The target is the flagellar assembly factor FliW from Clostridia.

Target sequence: MKFNTRDFGTLELPEEEILIFKQPLFGFEQYRRFALIHNADIGDGMVWLQSVDEPSLCFVLLDPDGLPGSFSPKLPDRVTELLGEGEYFCWVLCTIPENVRKATVNLKSPVLVNPQNASAAQIMLEQDYPVRFPLSREEATPC

Starting minibinder sequence: MSKELKMEMYLYYSRFNMVLEFSKLSPEKKDKVRKEMYKILKDLLEEGEKKGMSEEEVLKKFIEIQEEYKKDNGLDEKMYDEIIEELQ

Predicted complex (target, then binder):
């Protein structure tokens, strides 16, 4: 499948690698087909979630395993009905304000991907995870 | 240069591109500005390593260049921030 992107030009990916959102991103319910775009410079901790239908619609996803603390949510039972069985990749949406060091991730509503069937969903967790968890390395110096 | 610096610079690049996309610039100008900003990102990382610049100096220079581009092209960041806030 060939598609245009704002940031990456025209890309071509196998159709089986295009993610189909079974539960869409909140606020973007009409956009169901996305690609994950990697950059070798930064490894696998950050990817772009690019709409294949709207070239300007692109989100930043982070791997929560790189964050301080433990993020090991209990997934709602319906996730298996939406995405099928298997191991899922867990991504979190990044919000990037003017001061990028104040960037936050949404731990309350991760994006889950089943790579075996290329299905995805944004799922609101039942636990009290924060919607705006700091990414920041701005920890104050002593004194 | 550390992975943490590179990630931070790519976050600034991604935000810049979103602000650029909501601008009134022509598609051709948007594409030109985006490519220039990506080249600047790569060049600053390379220059910083060759000259032994601190990571803070590299990042500060990238931010300063982005602010100049925003001024020169009349980019409005508040519209992007409002859209992001509504999606949270």

All structures and outcomes here are computed rather than measured, so every statement about binding is a prediction drawn from a modelled interface.

What does M7Y do to the starting design, our initial reference? Met7, in the binder's first helix, only grazes the target's Ile42, Met46 and Leu62.

Prediction: The variant ranks lower and is set aside. It has no reliable modelled pose, so its contacts cannot be read. A stiff aromatic ring may fit here less easily than a flexible methionine.

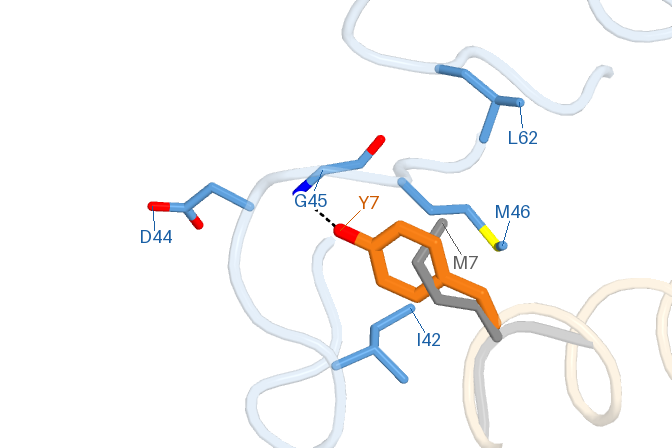
M7Y is shown near the target's Ile42, Met46 and Leu62, with the old side chain gray, the new one orange and target residues blue. Dashes in these pictures mark polar contacts in a single prediction; a bond that most other predictions lack is treated as absent in the text.

How about Y12S, further along helix 1? Tyr12 lies against the target's Val100 and hydrogen-bonds to its backbone.

Prediction: The ranking holds about level, and the reference stays. Ser12 loses the hydrogen bond but still touches Val100, as the binder's Leu59 now does too. The ring and its bond appear dispensable, or easily compensated.

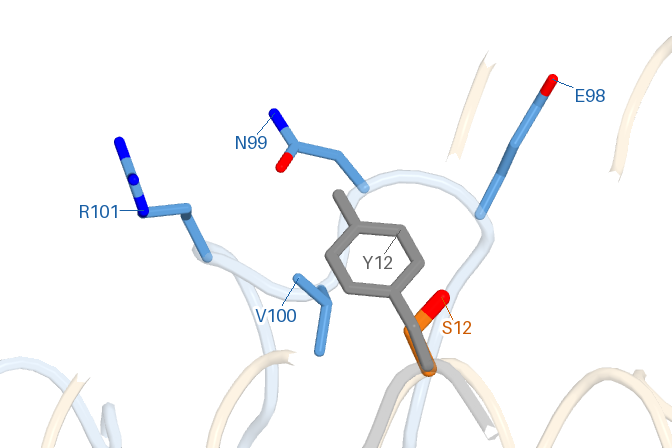
Y12S is shown with the target's Glu98, Asn99, Val100 and Arg101.

What follows from E56Q and I84A together? Glu56, in helix 3, has no lasting target contact, while Ile84, in helix 4, rests on the target's Thr95.

Prediction: This variant ranks about the same and is not kept. Gln56 also lacks a steady partner, and Ala84 only brushes Thr95, which suggests that bulk at position 84 contributes little.

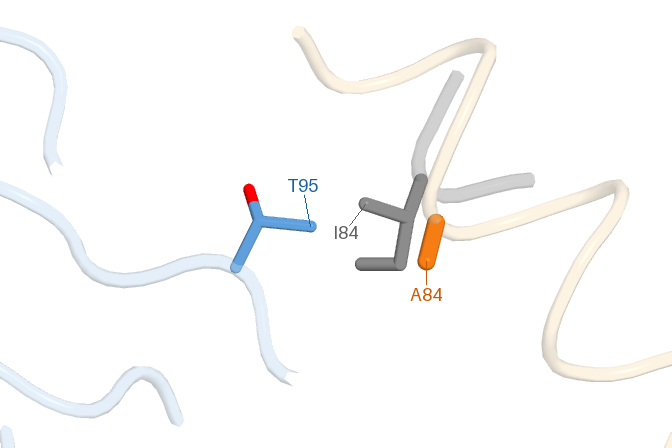
I84A is shown beside the target's Thr95.

What happens with R15F? Arg15, in helix 1, lies along the target's Ile96, Pro97 and Glu98 and hydrogen-bonds to the backbone of Ile96.

Prediction: It ranks lower, with no dependable pose, so Arg15 stays. Arginine offers both a flexible stalk for packing and a tip that donates hydrogen bonds. Phenylalanine has no such donor, a likely handicap beside this loop's backbone.

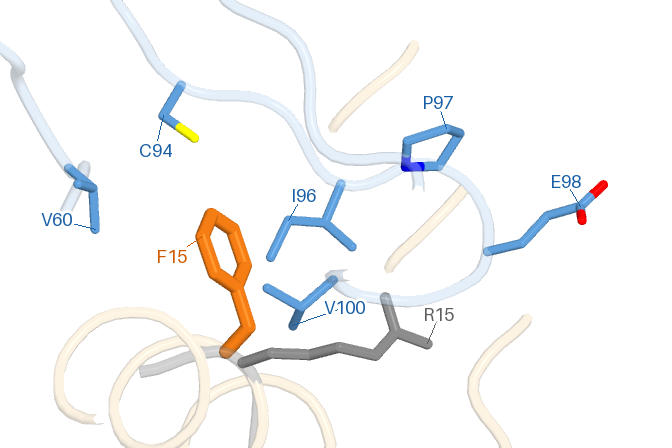
R15F is shown with the target's Val60, Ile96, Pro97, Glu98 and Val100.

Now consider S14T, also in helix 1, where Ser14 hydrogen-bonds to the target's Trp48. What does an added methyl group do?

Prediction: The variant ranks far higher and becomes the reference. Thr14 keeps the bond to Trp48 and now packs against Val60 and Ile96, so the methyl probably fills a small hydrophobic space without sacrificing the polar contact. Nearby, the binder's Tyr10 and Tyr38 gain contact with the target's Phe8, and Tyr13 with Asp7. The binder's Arg34 lets go of Arg6, and Asn17 stops packing on Asp7.

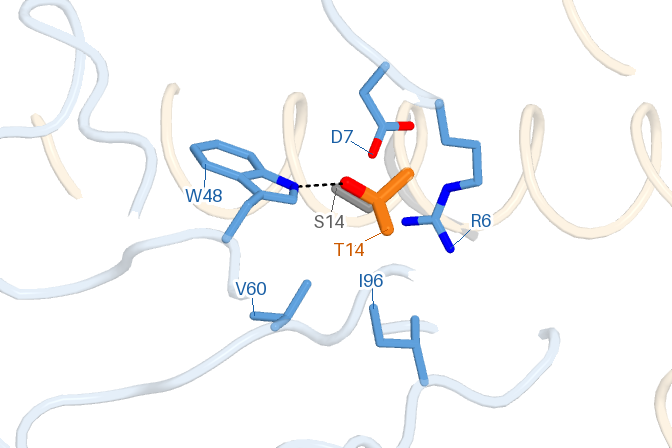
S14T is shown among the target's Arg6, Asp7, Trp48, Val60 and Ile96.

Where do M7K and M18Q, both in helix 1, take the design? In the current reference, Met7 packs against the target's Met46, and Met18 against its Arg6.

Prediction: The ranking hardly moves, and neither mutation is adopted. Lys7 leans on Ile42 instead, while Gln18 only skims Arg6 and Ile96. Lysine's hydrocarbon stalk may stand in for methionine, though opposing effects of the two mutations could also cancel.

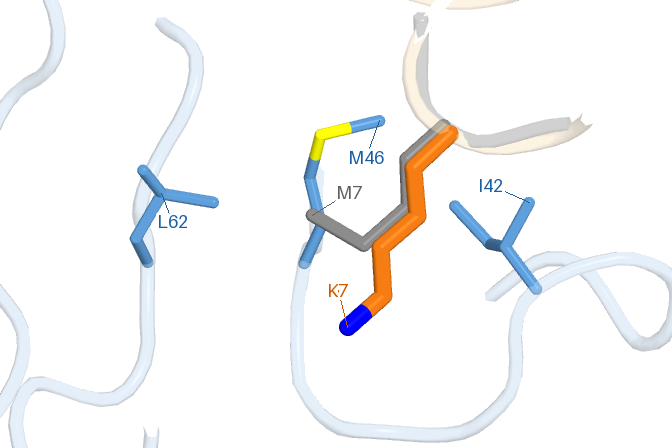
M7K is shown with the target's Ile42, Met46 and Leu62.

What should we expect from M79E? Met79 sits in helix 4 and makes no steady contact with the target.

Prediction: The variant ranks far lower and is dropped. Glu79 has no steady target contact either, so nothing local explains this. Elsewhere, the binder's Tyr10 loses the target's Phe8 and Tyr13 loses Asp7, while Arg15 and Arg34 gain backbone hydrogen bonds. Perhaps a charge in place of methionine disturbs the binder's own helix packing.

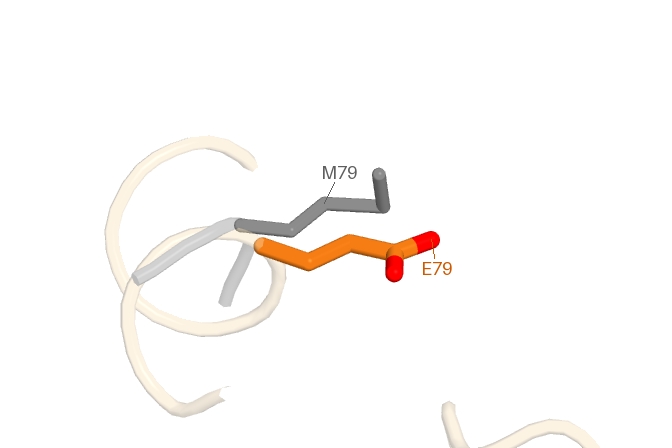
M79E is shown with no target residue close enough to draw.

How does the pair Y38L and I84L fare? Tyr38, in helix 2, packs against the target's Phe8, and Ile84 now just grazes Thr95.

Prediction: Far lower is where it ranks, so the reference stands. Leu84 packs on Thr95, but Leu38 has no lasting partner, and the binder's Tyr10 loses Phe8 as well as its packing and hydrogen bond with Asp41. Tyr38 may support a cluster of aromatic rings here, although the two mutations cannot be separated.

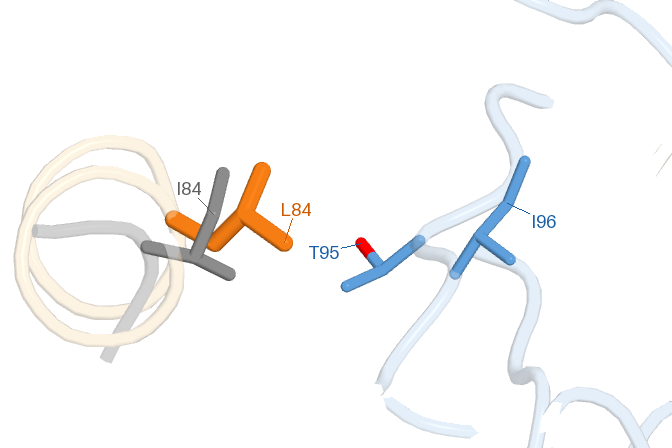
I84L is shown beside the target's Thr95 and Ile96.

What if K3I is combined with M7K? Near the start of helix 1, Lys3 only brushes the target's Ile42, and Met7 rests on Met46.

Prediction: This variant ranks higher, and both mutations enter the reference. Ile3 packs against Ile42, and Lys7 spans Ile42 and Met46. The binder's Arg15 also reaches Val100, Asn17 packs on Asp7, and Glu77 meets Glu98. Better cover of the hydrophobic Ile42 is a plausible reason, but neither mutation is tested alone.

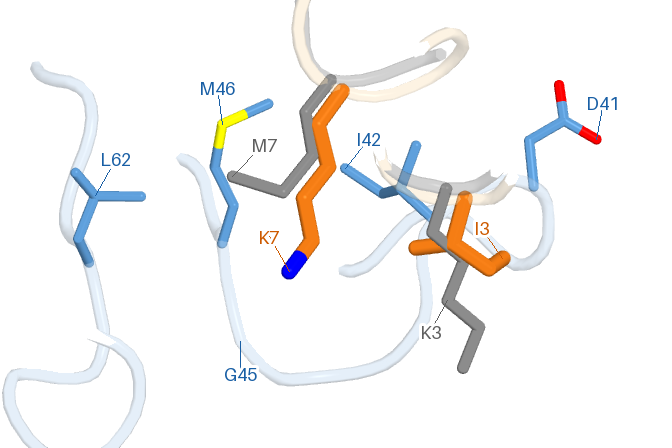
K3I and M7K are shown with the target's Asp41, Ile42, Met46 and Leu62.

What comes of reversing one of these with I3K while adding I84V? Ile3 sits against the target's Ile42, and Ile84 has no steady target contact in this reference.

Prediction: The pair ranks far lower and is discarded. Lys3 still touches Ile42 and Val84 reaches Thr95, but the binder's Tyr10 and Tyr38 both lose Phe8, and Arg15 loses Val100. The binder's Glu67 also nears the like-charged Glu98. The interface seems to shift, and either mutation could be responsible.

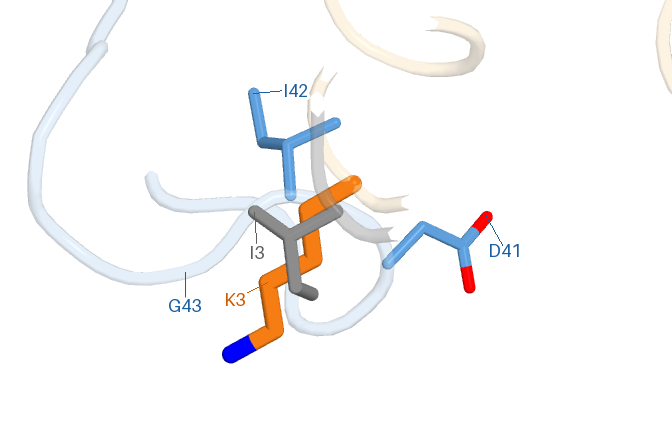
I3K is shown with the target's Asp41, Ile42 and Gly43.

And if I3K is paired with L59V? Ile3 again starts out against the target's Ile42, while Leu59, in helix 3, has no lasting target partner.

Prediction: This too ranks far lower, leaving the reference in place. Lys3 stays on Ile42 and Val59 grazes Arg101, while the binder's Tyr10 loses Phe8, Tyr13 loses Asp7 and Arg15 loses Val100. Two large drops sharing I3K suggest that position 3 prefers isoleucine to a charged side chain, though each includes a second mutation.

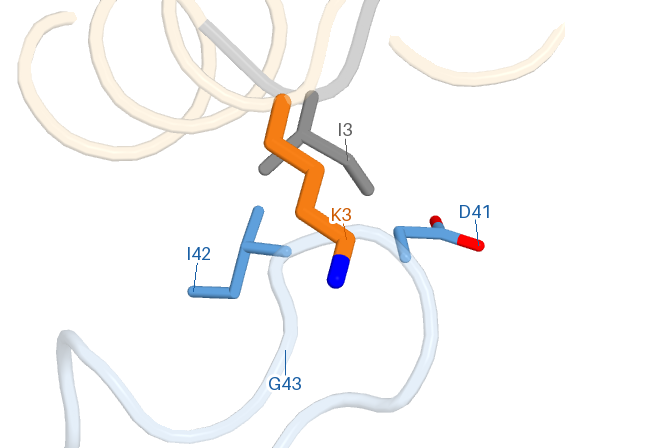
I3K is shown in this variant beside the target's Asp41, Ile42 and Gly43.

What is the effect of D31E? Asp31 lies in helix 2, without a steady target contact.

Prediction: The ranking is essentially unchanged, and Asp31 stays. Glu31 finds no partner either. The binder's Arg34 gains a hydrogen bond to the backbone of the target's Asp7, while Asn17 stops packing on that residue. Keeping the same charge away from the interface probably changes little.

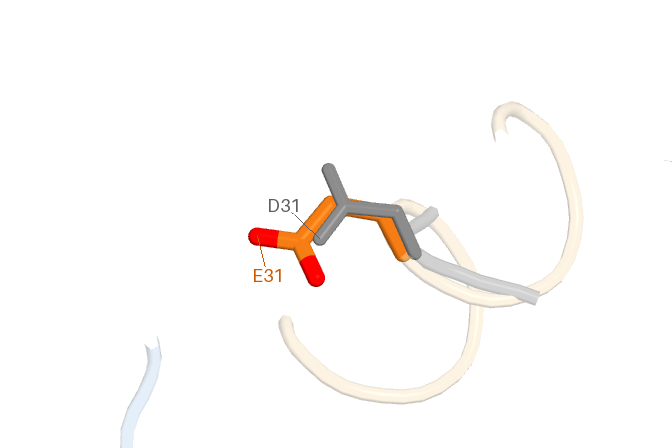
D31E is shown with no target residue within drawing range.

How do I3L and Y38K play out together? The binder's Ile3 packs against the target's Ile42, and its Tyr38 against Phe8.

Prediction: The variant ranks far lower, yields no trustworthy pose and is not kept. Both replacements of Tyr38 now accompany large drops, consistent with Phe8 favoring an aromatic neighbor. Leucine's different branching at position 3 may also matter.

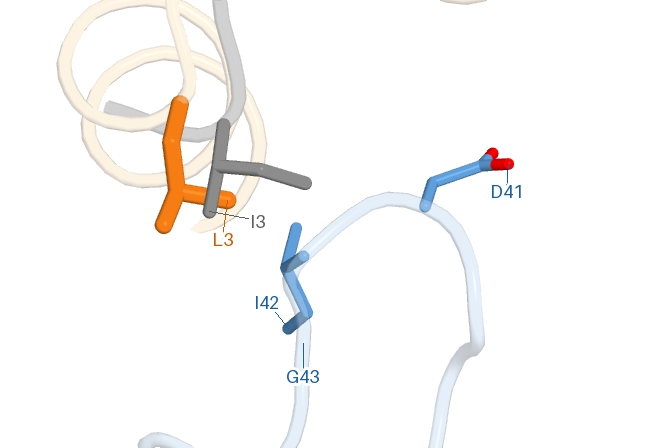
I3L is shown with the target's Asp41, Ile42 and Gly43.

What about K60E with D81E? Lys60, in helix 3, has no steady target contact, and Asp81, in helix 4, sits near the target's like-charged Glu98.

Prediction: The variant ranks higher and takes over as the reference. Glu60 has no lasting partner and Glu81 remains near Glu98, so the mutated residues' contacts do not explain the gain. However, the binder's Glu56 now forms a salt bridge with Arg101, and Gln88 packs on Thr95 and hydrogen-bonds to the backbone of Ile96, while Asn17 stops packing on Asp7. The pair may let helices 3 and 4 settle differently.

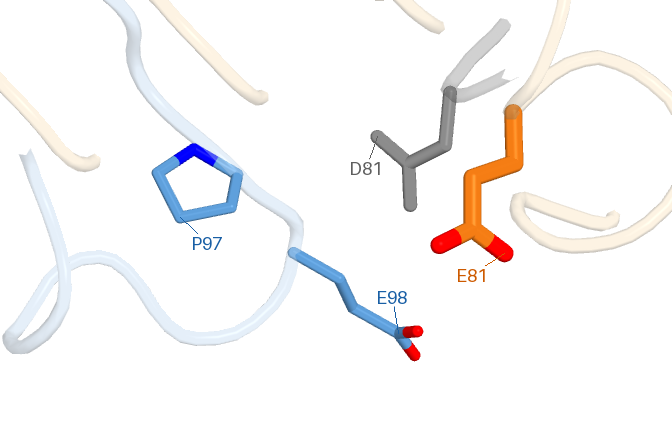
D81E is shown near the target's Pro97 and Glu98.

What do E85V and E86F bring to helix 4? Glu85 skims the target's stretch from Thr95 to Glu98, and Glu86 grazes Phe28.

Prediction: The variant ranks about level with the reference, which is retained. Val85 only brushes Arg132, and Phe86 remains at the fringe of Phe28. Hydrophobic side chains presumably add little where they cannot pack closely.

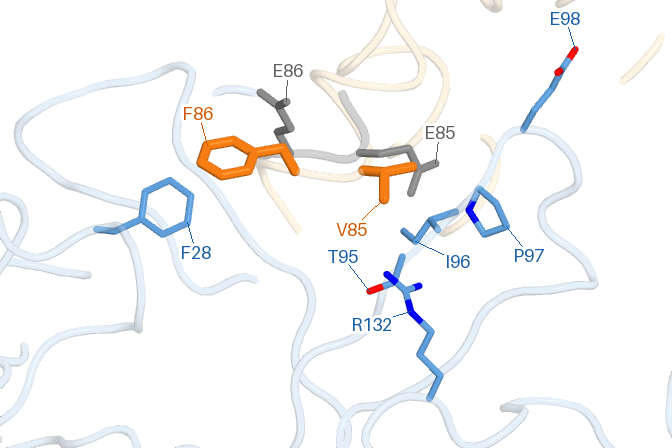
E85V and E86F are shown with the target's Phe28, Thr95 to Glu98, and Arg132.

What results from K7A and Y10F in helix 1? Lys7 packs against the target's Ile42 and Met46. Tyr10 hydrogen-bonds to Asn39 and Asp41 and packs against both, along with Ile42 and Trp48.

Prediction: The pair ranks far lower, and the reference is kept. Ala7 touches only Met46. Phe10 packs against Ile42, Met46 and Trp48 but, lacking a hydroxyl, makes neither hydrogen bond. The binder's Tyr13, Arg15 and Tyr38 also lose packing contacts. The missing hydroxyl is a likely cause, though the shorter side chain at position 7 may share the blame.

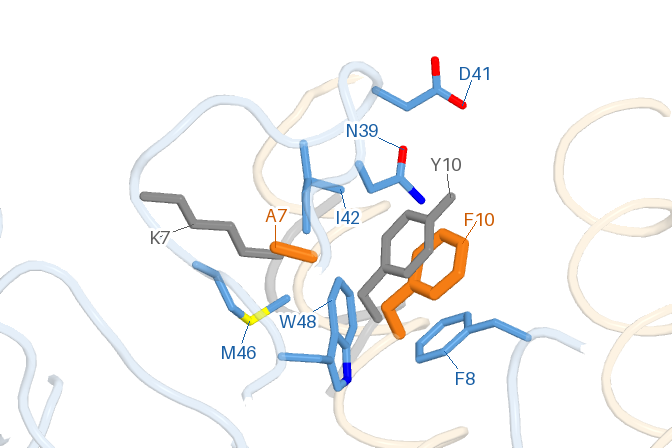
K7A and Y10F are shown with the target's Phe8, Asn39, Asp41, Ile42, Met46 and Trp48.

The best design overall carries K3I, M7K, S14T, K60E and D81E. It ranks far higher than the start, and its predicted interface is confident.

Final sequence: MSIELKKEMYLYYTRFNMVLEFSKLSPEKKDKVRKEMYKILKDLLEEGEKKGMSEEEVLEKFIEIQEEYKKDNGLDEKMYEEIIEELQ

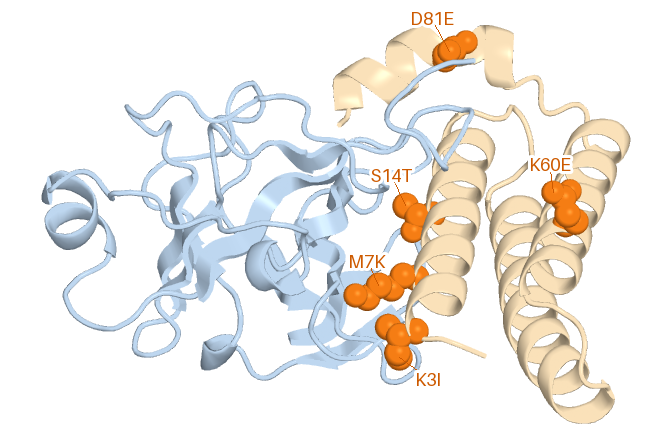
The final complex is shown with the target pale blue, the binder pale orange and the side chains that differ from the start as orange spheres.

So what does FliW want from a binder? The predictions favor an interface carried by helix 1, with side chains that combine packing and hydrogen bonding. The clearest case is Thr14, whose hydroxyl meets the target's strand residue Trp48 while its methyl adds hydrophobic contact. Arg15 suits the loop backbone at Ile96, and Tyr10 suits Asn39 and Asp41. Leu11, never varied, covers the target's Met46, Ile96 and Val100.

On evidence from paired mutations, the predictions also favor isoleucine at binder position 3 and a long, flexible side chain at 7, against the target's Ile42 and Met46, plus tyrosine at 38 against Phe8. Around the edge, the binder's Glu8 and Glu56 form modelled salt bridges with Arg101, and Lys42 with Asp41.

The predictions argue against tyrosine at binder position 7, phenylalanine at 15 and glutamate at 79, even though that last position has no steady target contact. Less certainly, they discourage lysine at 3 and the loss of Tyr10's hydroxyl or Tyr38's ring. Positions 12, 31, 85 and 86 tolerate the substitutions tried, with no predicted gain.